We start with a 93-residue minibinder that lays its first helix against an arylsulfatase from Alphaproteobacteria, with loops and two more helices touching the target alongside it.

The target reads: MPRIALVHATRLAIYPIEKAARRHWPEAEMISILDEALSIDRRASHDMPESLRARIVALATYAETTGAEGVLFTCSAFGGAIEEADRQSVLPIMKPNEAMFDAALACGDRVAMIYTFPPAAGGMEEEFRQAALAGGHNARLSSYFCEDALEAKQAGHHAEHDRLIARTAQQIEDADVIMLAQFSMADAAEEVRKHCAVPVLSSPDAAVTEMRRRVEAQARVVAC

The starting binder reads: MTPRRAAAFIYELFFEKGFYVGDFPKAREEANEFIRRWAENDPEGKAYFEGGTLTITDISEDDDGRIKVTFVLKRDGEEEEYSLYLDDDDDDR

Structure prediction before any mutation:
Amino acid sequence: MPRIALVHATRLAIYPIEKAARRHWPEAEMISILDEALSIDRRASHDMPESLRARIVALATYAETTGAEGVLFTCSAFGGAIEEADRQSVLPIMKPNEAMFDAALACGDRVAMIYTFPPAAGGMEEEFRQAALAGGHNARLSSYFCEDALEAKQAGHHAEHDRLIARTAQQIEDADVIMLAQFSMADAAEEVRKHCAVPVLSSPDAAVTEMRRRVEAQARVVAC
Amino acid sequence: MTPRRAAAFIYELFFEKGFYVGDFPKAREEANEFIRRWAENDPEGKAYFEGGTLTITDISEDDDGRIKVTFVLKRDGEEEEYSLYLDDDDDDR
């Protein structure tokens, strides 16, 4: 039973990842490590200070000492520090959105993103652009706002939330793949897939799926 | 902007920006500053709030450990107070 450490900067990220783990990797033991000061300290400085970078590396190291076979950070503002922790470790250490972005880039050059929270769209777009550049992809990202979906989700109208996102997806004509930008959108993927011919991806599901692949691949090497 | 839409926006804002960190007055101040700046200076923000004002007036923890956010919407000269909980939506999950 593999142990995976989930490292969070906010309590709100815990449930979406645990839910994805139950869907895609119920055999894994997911343990959560929460450092709420990460968000405060990150916002206190425009640049990432060395002490905060070192703390991300220390959290990854601590997670390894618990017997974790992989580490997933659910906080995206620390990407460079998480990458540094991964380079220093023999275990897979992953950023929250990297698996979704890599999977989308593997599908083709025409990537669509549906988002429900406009203030976050620009950051997601920049992060995707950086992933495409790093992988040598000539990809194009087109972003589509689904205006009423957050309201439906908050009201407990889950079927309406899913249908609104699926309706937005049906208006997308020239995409090889669709990404659902917010973690809160992950539950909508199944409904969207009923109405789309292209792959539909979310970060919680993609991250757990890729973490499973990496951990199982490493276990095969060790067992030989 | 409706009260439900405002509540959903606040929830996702806290998720995305991590404003909740055990210091409720600071989280309130930072979230309000973000909302104000985005509504005033960003074309998408200006359009999103279209003539209304959203202000967080309180963040507190109830006896069950649930975090409650109280906010005021000001629209068309009217001002009304609402609240939401920052819990995950797990009613049917």
């Amino acid at each position: 039973m593999p142990r995976i450490a989930l490292v969070h900067a906010t309590r709100l990220a815990i449930y979406p990842i645990e839910k994805a783990a139950r869907r895609h990797w119920p055999e894994a033991e997911m343990i959560s490590i929460l450092d709420e000061a990460l968000s405060i300290d990150r916002r206190a400085s425009h640049d990432m200070p060395e002490s905060l970078r070192a703390r991300i590396v220390a959290l990854a190291t601590y997670a390894e000492t618990t017997g974790a076979e992989g580490v997933l950070f659910t906080c995206s503002a620390f990407g460079g520090a998480i990458e540094e922790a991964d380079r220093q470790s023999v275990l897979p250490i992953m950023k929250p959105n990297e698996a979704m972005f890599d999977a989308a880039l593997a599908c083709g050059d025409r990537v669509a993103m549906i988002y429900t929270f406009p203030p976050a769209a620009g950051g997601m777009e920049e992060e995707f652009r950086q992933a495409a550049l790093a992988g040598g992809h000539n990809a194009r990202l087109s972003s589509y706002f689904c205006e009423d979906a957050l309201e439906a989700k908050q009201a407990g109208h889950h079927a309406e939330h899913d249908r609104l996102i699926a309706r937005t997806a049906q208006q997308i004509e020239d995409a090889d793949v669709i990404m659902l930008a917010q973690f809160s959108m992950a539950d909508a993927a199944e409904e969207v897939r009923k109405h789309c011919a292209v792959p539909v991806l979310s970060s919680p599901d993609a991250a757990v799926t890729e973490m499973r692949r990496r951990v199982e691949a490493q276990a095969r090497v060790v067992a030989c | 902007m409706t009260p439900r839409r405002a509540a959903a926006f606040i929830y996702e804002l806290f998720f995305e920006k991590g404003f909740y960190v055990g210091d409720f007055p600071k989280a309130r101040e930072e979230a309000n500053e973000f909302i104000r700046r985005w509504a005033e200076n960003d074309p998408e923000g200006k359009a999103y709030f279209e003539g209304g004002t959203l202000t967080i007036t309180d963040i507190s923890e109830d006896d069950d450990g649930r975090i409650k956010v109280t906010f005021v919407l000001k629209r068309d000269g009217e001002e009304e107070e609402y609240s939401l909980y920052l819990d995950d939506d797990d009613d049917d999950r």

Every structure and binding outcome here is a computed prediction, not a measurement.

On that first helix, binder F9, E12, L13 and E16 gather around target F117. Near the helix's beginning, binder R5 pairs with target E147, and past its end, binder F19 and E30 meet target R43. Each candidate makes one or more swaps in the best design so far.

Our first candidate swaps L to K at position 13, F to L at position 15 and E to I at position 16. Binder L13 and E16 touch target F117, while F15 rests on target L12, A13 and F183. This variant's predicted affinity sinks far below that of the starting design. No reliable pose emerges. Putting a charge beside an aromatic ring may be costly, but we cannot separate the swaps.

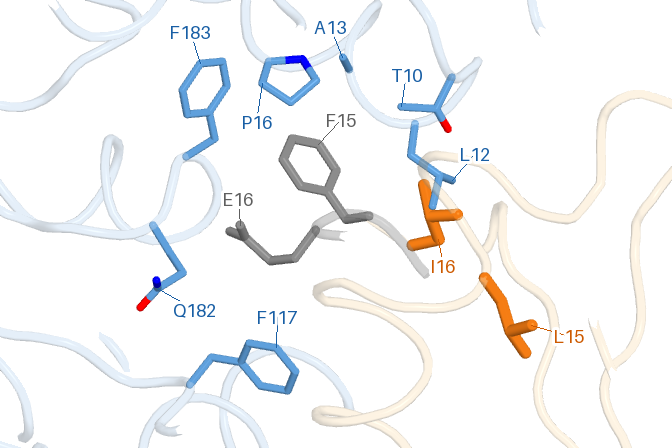
F to L at position 15 and E to I at position 16, overlaid on the earlier pose near target L12, F117 and F183, with old side chains gray, new ones orange and target residues blue. In every panel, a dashed line is a polar contact in that particular model; the text counts only contacts that most of the models share.

Next come E to L at position 12 and L to M at position 13. Both old residues touch target F117, and E12 also contacts target L150 and Q182 and hydrogen-bonds to S184. With these swaps, the binder is expected to bind far less avidly. Its placement becomes uncertain. Leucine's side chain cannot make that hydrogen bond, which may contribute.

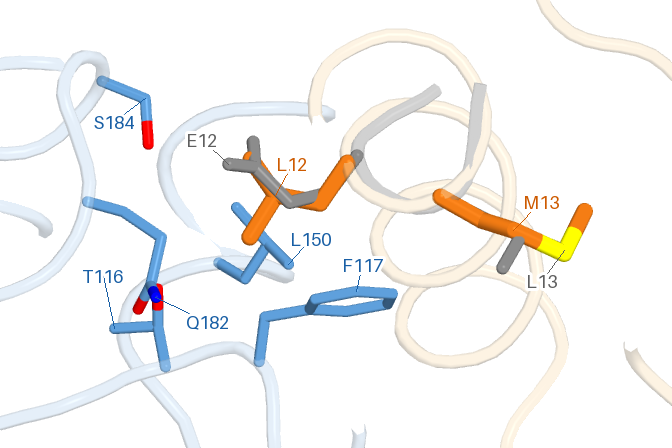
E to L at position 12 and L to M at position 13, beside target F117, L150 and S184.

Now try I to R at position 67 and D to N at position 92. Binder I67, on a strand, grazes target R11, and D92 has no lasting partner. The computed hold on the target is much looser, with no dependable pose. Perhaps arginine disturbs the binder's fold or repels target R11.

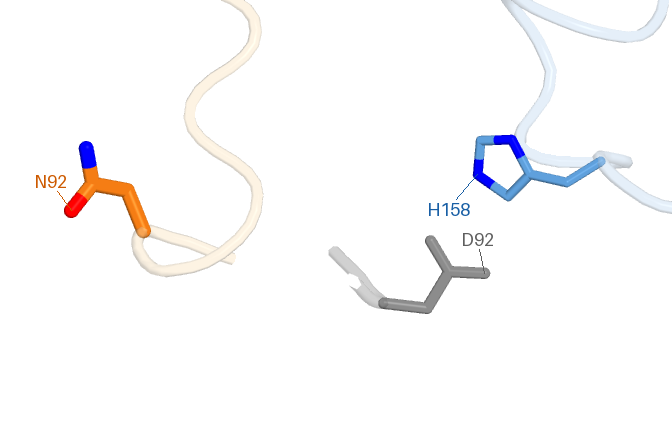
D to N at position 92, overlaid on the earlier pose near target H158.

Back on the first helix, we swap F to K at position 9 and E to Q at position 16. Binder F9 lies against target F117 and P119, and E16 also meets F117. The pair is predicted to destabilize the complex greatly. We get no trustworthy pose, though losing a ring from this nonpolar patch is a plausible cause.

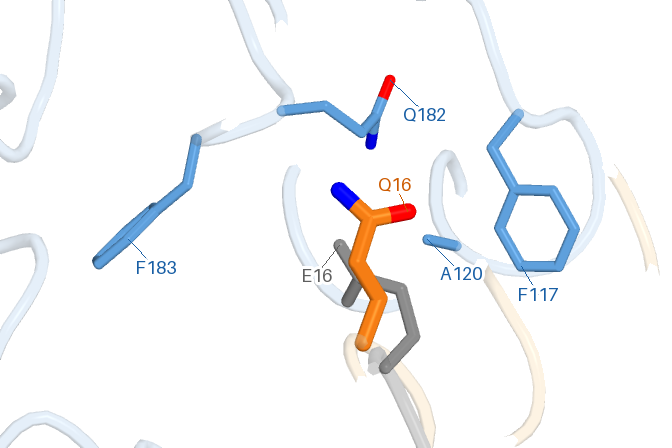
E to Q at position 16, overlaid on the earlier pose near target F117 and A120.

Consider F to L at position 15 with V to L at position 21. Binder F15 covers target L12, A13 and F183, and V21, in a loop, touches target E36 and I40. Bearing both swaps, the binder is predicted to bind more strongly, so we carry them forward.

Binder L15 keeps target L12 and A13, L21 turns to target R11, and binder E44 gains contact with target P118. The leucines may let the interface settle better, though neither earns the credit alone.

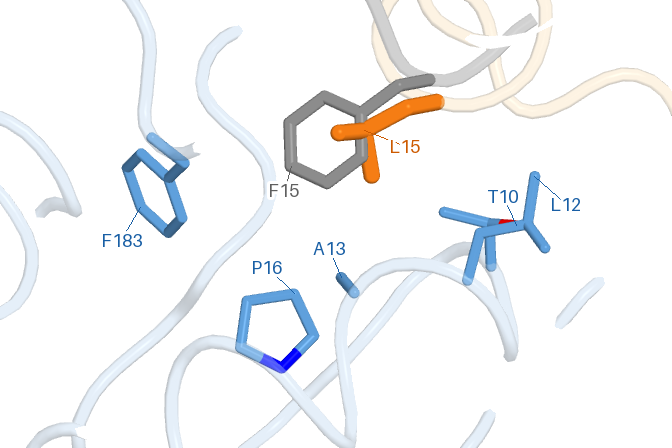
F to L at position 15, beside target L12, A13 and F183.

On that design, we swap R to K at position 5, Y to S at position 20 and D to Y at position 89. Binder R5 forms salt bridges with target E147 and D148, Y20 now leans on target E36 and I40, and D89 has no regular contact. Predicted affinity falls far below that of the best design so far. Without a credible pose, contacts cannot tell us why.

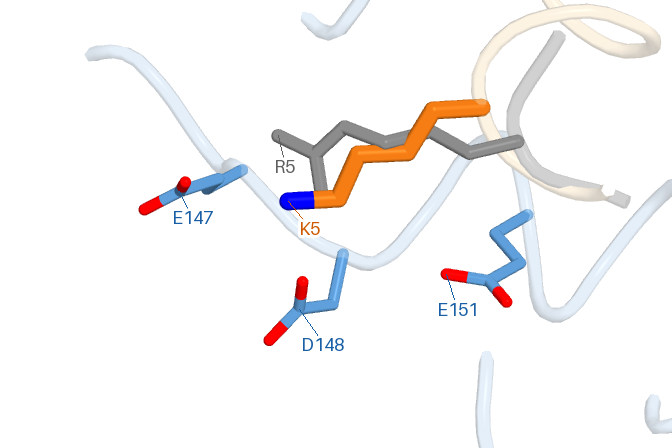
R to K at position 5, overlaid on the earlier pose near target E147, D148 and E151.

What about D to Y at position 89 alone, replacing that unengaged loop aspartate? With this swap, the modelled binder may well bind much less avidly. The new tyrosine reaches target Y15, an added contact that does not explain the loss.

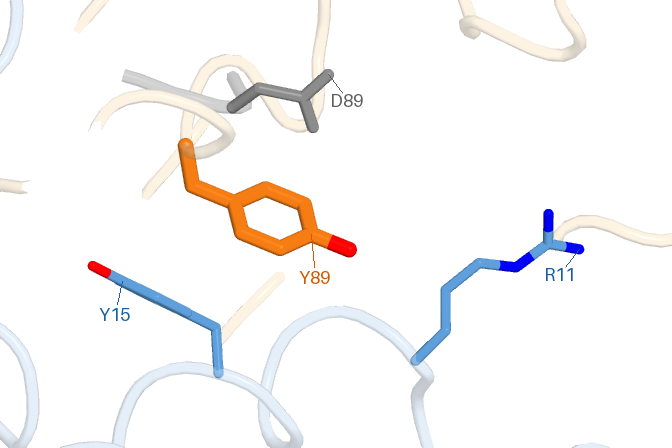
D to Y at position 89, with target R11 and Y15.

Now pair K to R at position 26, on the second helix, with D to Y at position 89. Neither old residue consistently touches the target. The predicted hold is looser. Binder R26 brushes target I40, and Y89 touches and hydrogen-bonds to target Q154. The tyrosine's change of partner suggests a mobile tail, but the contacts leave the decline unexplained.

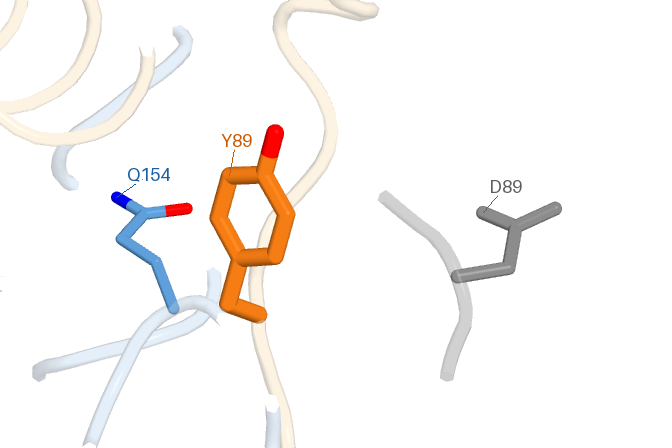
D to Y at position 89 near target Q154, with the old binder overlaid on the new pose.

Another candidate swaps R to E at position 4, L to R at position 13 and I to A at position 67. Binder R4 contacts target E151 and A155, L13 meets target F117, and I67 skims target R11. The computed outcome is a greatly destabilized complex, with no settled pose. Any swap could contribute: an acid faces an acid, a charge enters a nonpolar contact, and a strand loses bulk.

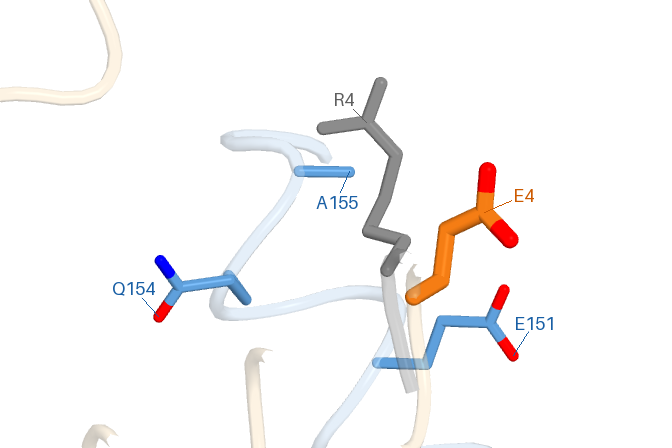
R to E at position 4, overlaid on the earlier pose near target E151, Q154 and A155.

Take G to A at position 22, where the binder's loop only just reaches target R11. Bearing this extra methyl group, the binder is expected to bind far less strongly. The alanine finds no lasting contact. Glycine allows backbone angles that alanine disfavors, so the loop may need that freedom.

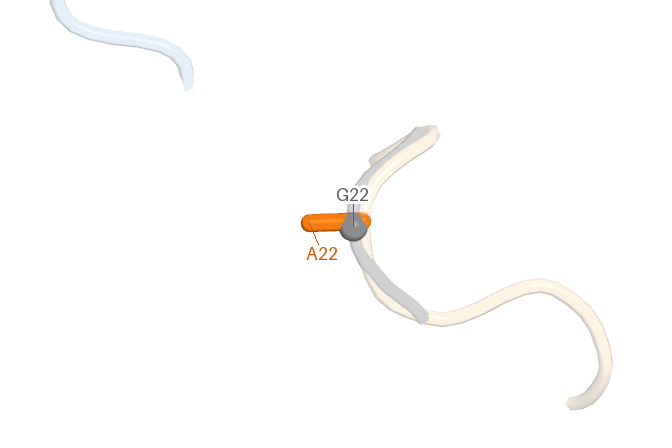
G to A at position 22, with no target residue near enough to draw.

We next combine K to Q at position 17, Y to S at position 20 and D to Y at position 89. Binder K17 hydrogen-bonds through its backbone to target R43, Y20 touches target E36 and I40, and D89 lacks a steady partner. This variant's predicted affinity rises above that of the best design so far, and all three swaps stay.

Binder Q17 keeps the backbone bond, S20 touches target I40, and Y89 lies against target K153 and Q154. Removing a positive charge near target R43 might help. The other two swaps both appeared in weaker candidates, so their effects may depend on their company.

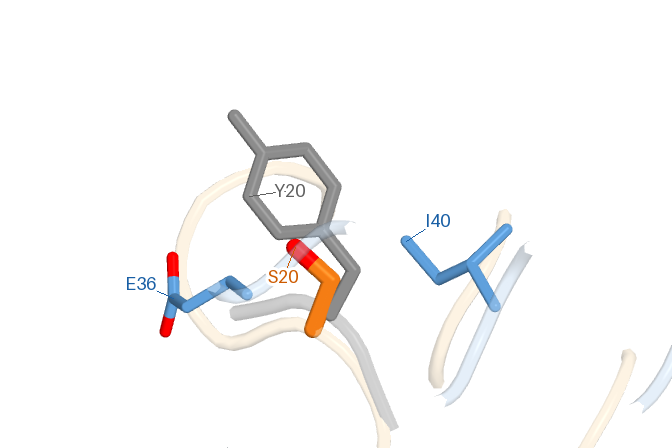
Y to S at position 20, beside target E36 and I40.

From there, we swap K to R at position 26 alone. The lysine by now rests against target I40. With arginine, the modelled binder may well bind more avidly, and we keep it. The partner is still target I40, so perhaps arginine's broad, flat end covers it better.

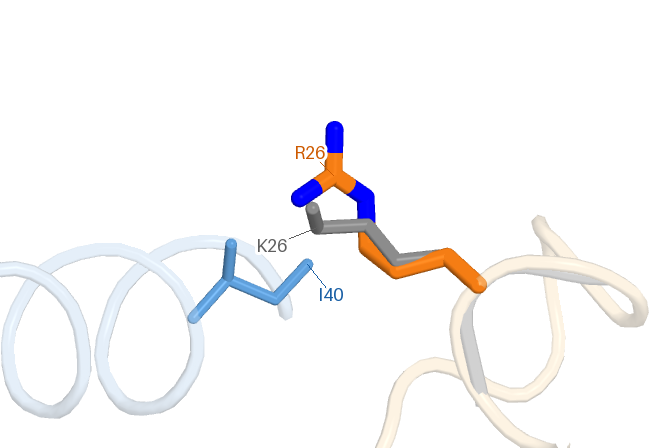
K to R at position 26, beside target I40.

Then come F to L at position 19 and R to K at position 26. Binder F19 lies against target R43, and R26 against target I40. The predicted hold is far looser, and no clear pose forms. This undoes the previous gain and also removes a ring that may suit the flat face of target R43.

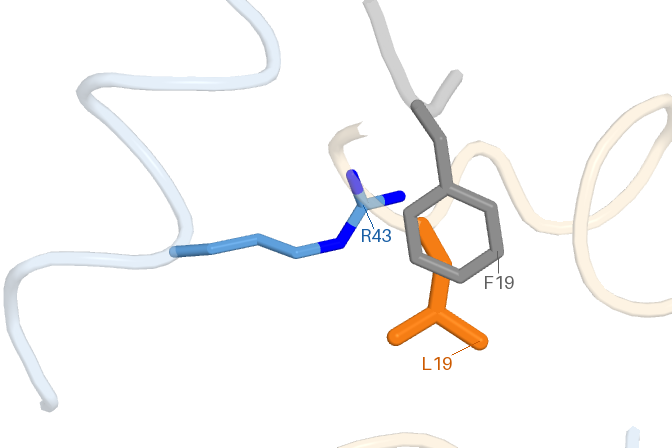
F to L at position 19, beside target R43.

Now we swap A to M at position 8, where the binder's first helix meets target L150 and Q154. This is predicted to destabilize the complex severely. Methionine keeps both partners and adds target K153, but binder Y89 loses K153, binder D88 loses target Y15, and binder L21 loses its backbone bond to target E36. The longer side chain probably crowds the site and shifts the binder.

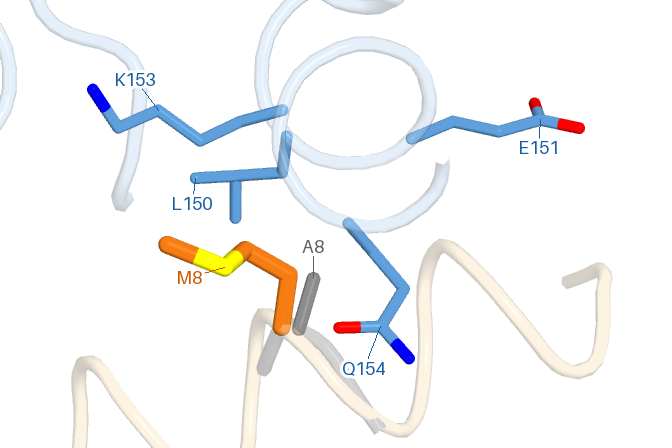
A to M at position 8, among target L150, E151, K153 and Q154.

Consider R to Q at position 5. This arginine now makes salt bridges with target E147, D148 and E151. Bearing glutamine, the binder is predicted to bind less strongly. Binder Q5 touches only target E151. Elsewhere, binder Y11 and Y48 gain contacts with target L12 and F145, respectively, while binder R93 approaches the similarly charged target K19. The lost salt bridges likely outweigh those gains.

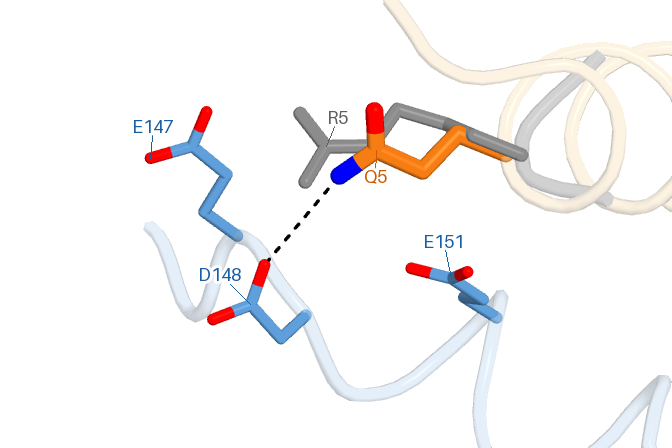
R to Q at position 5, beside target E147, D148 and E151.

The best design overall, then, carries L15, Q17, S20, L21, R26 and Y89. It is predicted to bind far better than the start, with a confidently modelled interface.

Its sequence is: MTPRRAAAFIYELFLEQGFSLGDFPRAREEANEFIRRWAENDPEGKAYFEGGTLTITDISEDDDGRIKVTFVLKRDGEEEEYSLYLDDYDDDR

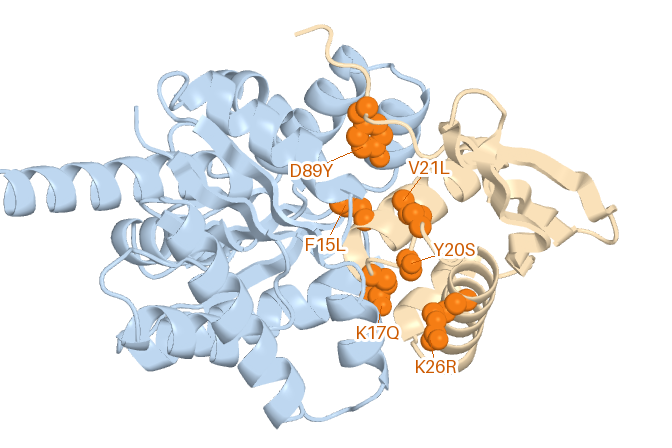
The whole final complex, with the target pale blue, the binder pale orange and side chains that differ from the start as orange spheres.

So what does this target want? The predictions favor nonpolar binder F9 and L13 against target F117, with E12 hydrogen-bonding to target S184, and an aromatic F19 beside target R43, although these were only changed in combinations. Single swaps argue more directly for arginine at position 5 facing the target's acidic patch, arginine at 26 on target I40, a small side chain at 8 and glycine at 22.

Leucines at binder positions 15 and 21 are favored as a pair, and Q17, S20 and Y89 as a group. The predictions discourage positive charges at 9 and 13, extra bulk at 8 or 22, and assuming that a new contact, such as a tyrosine added alone at 89, means a tighter hold.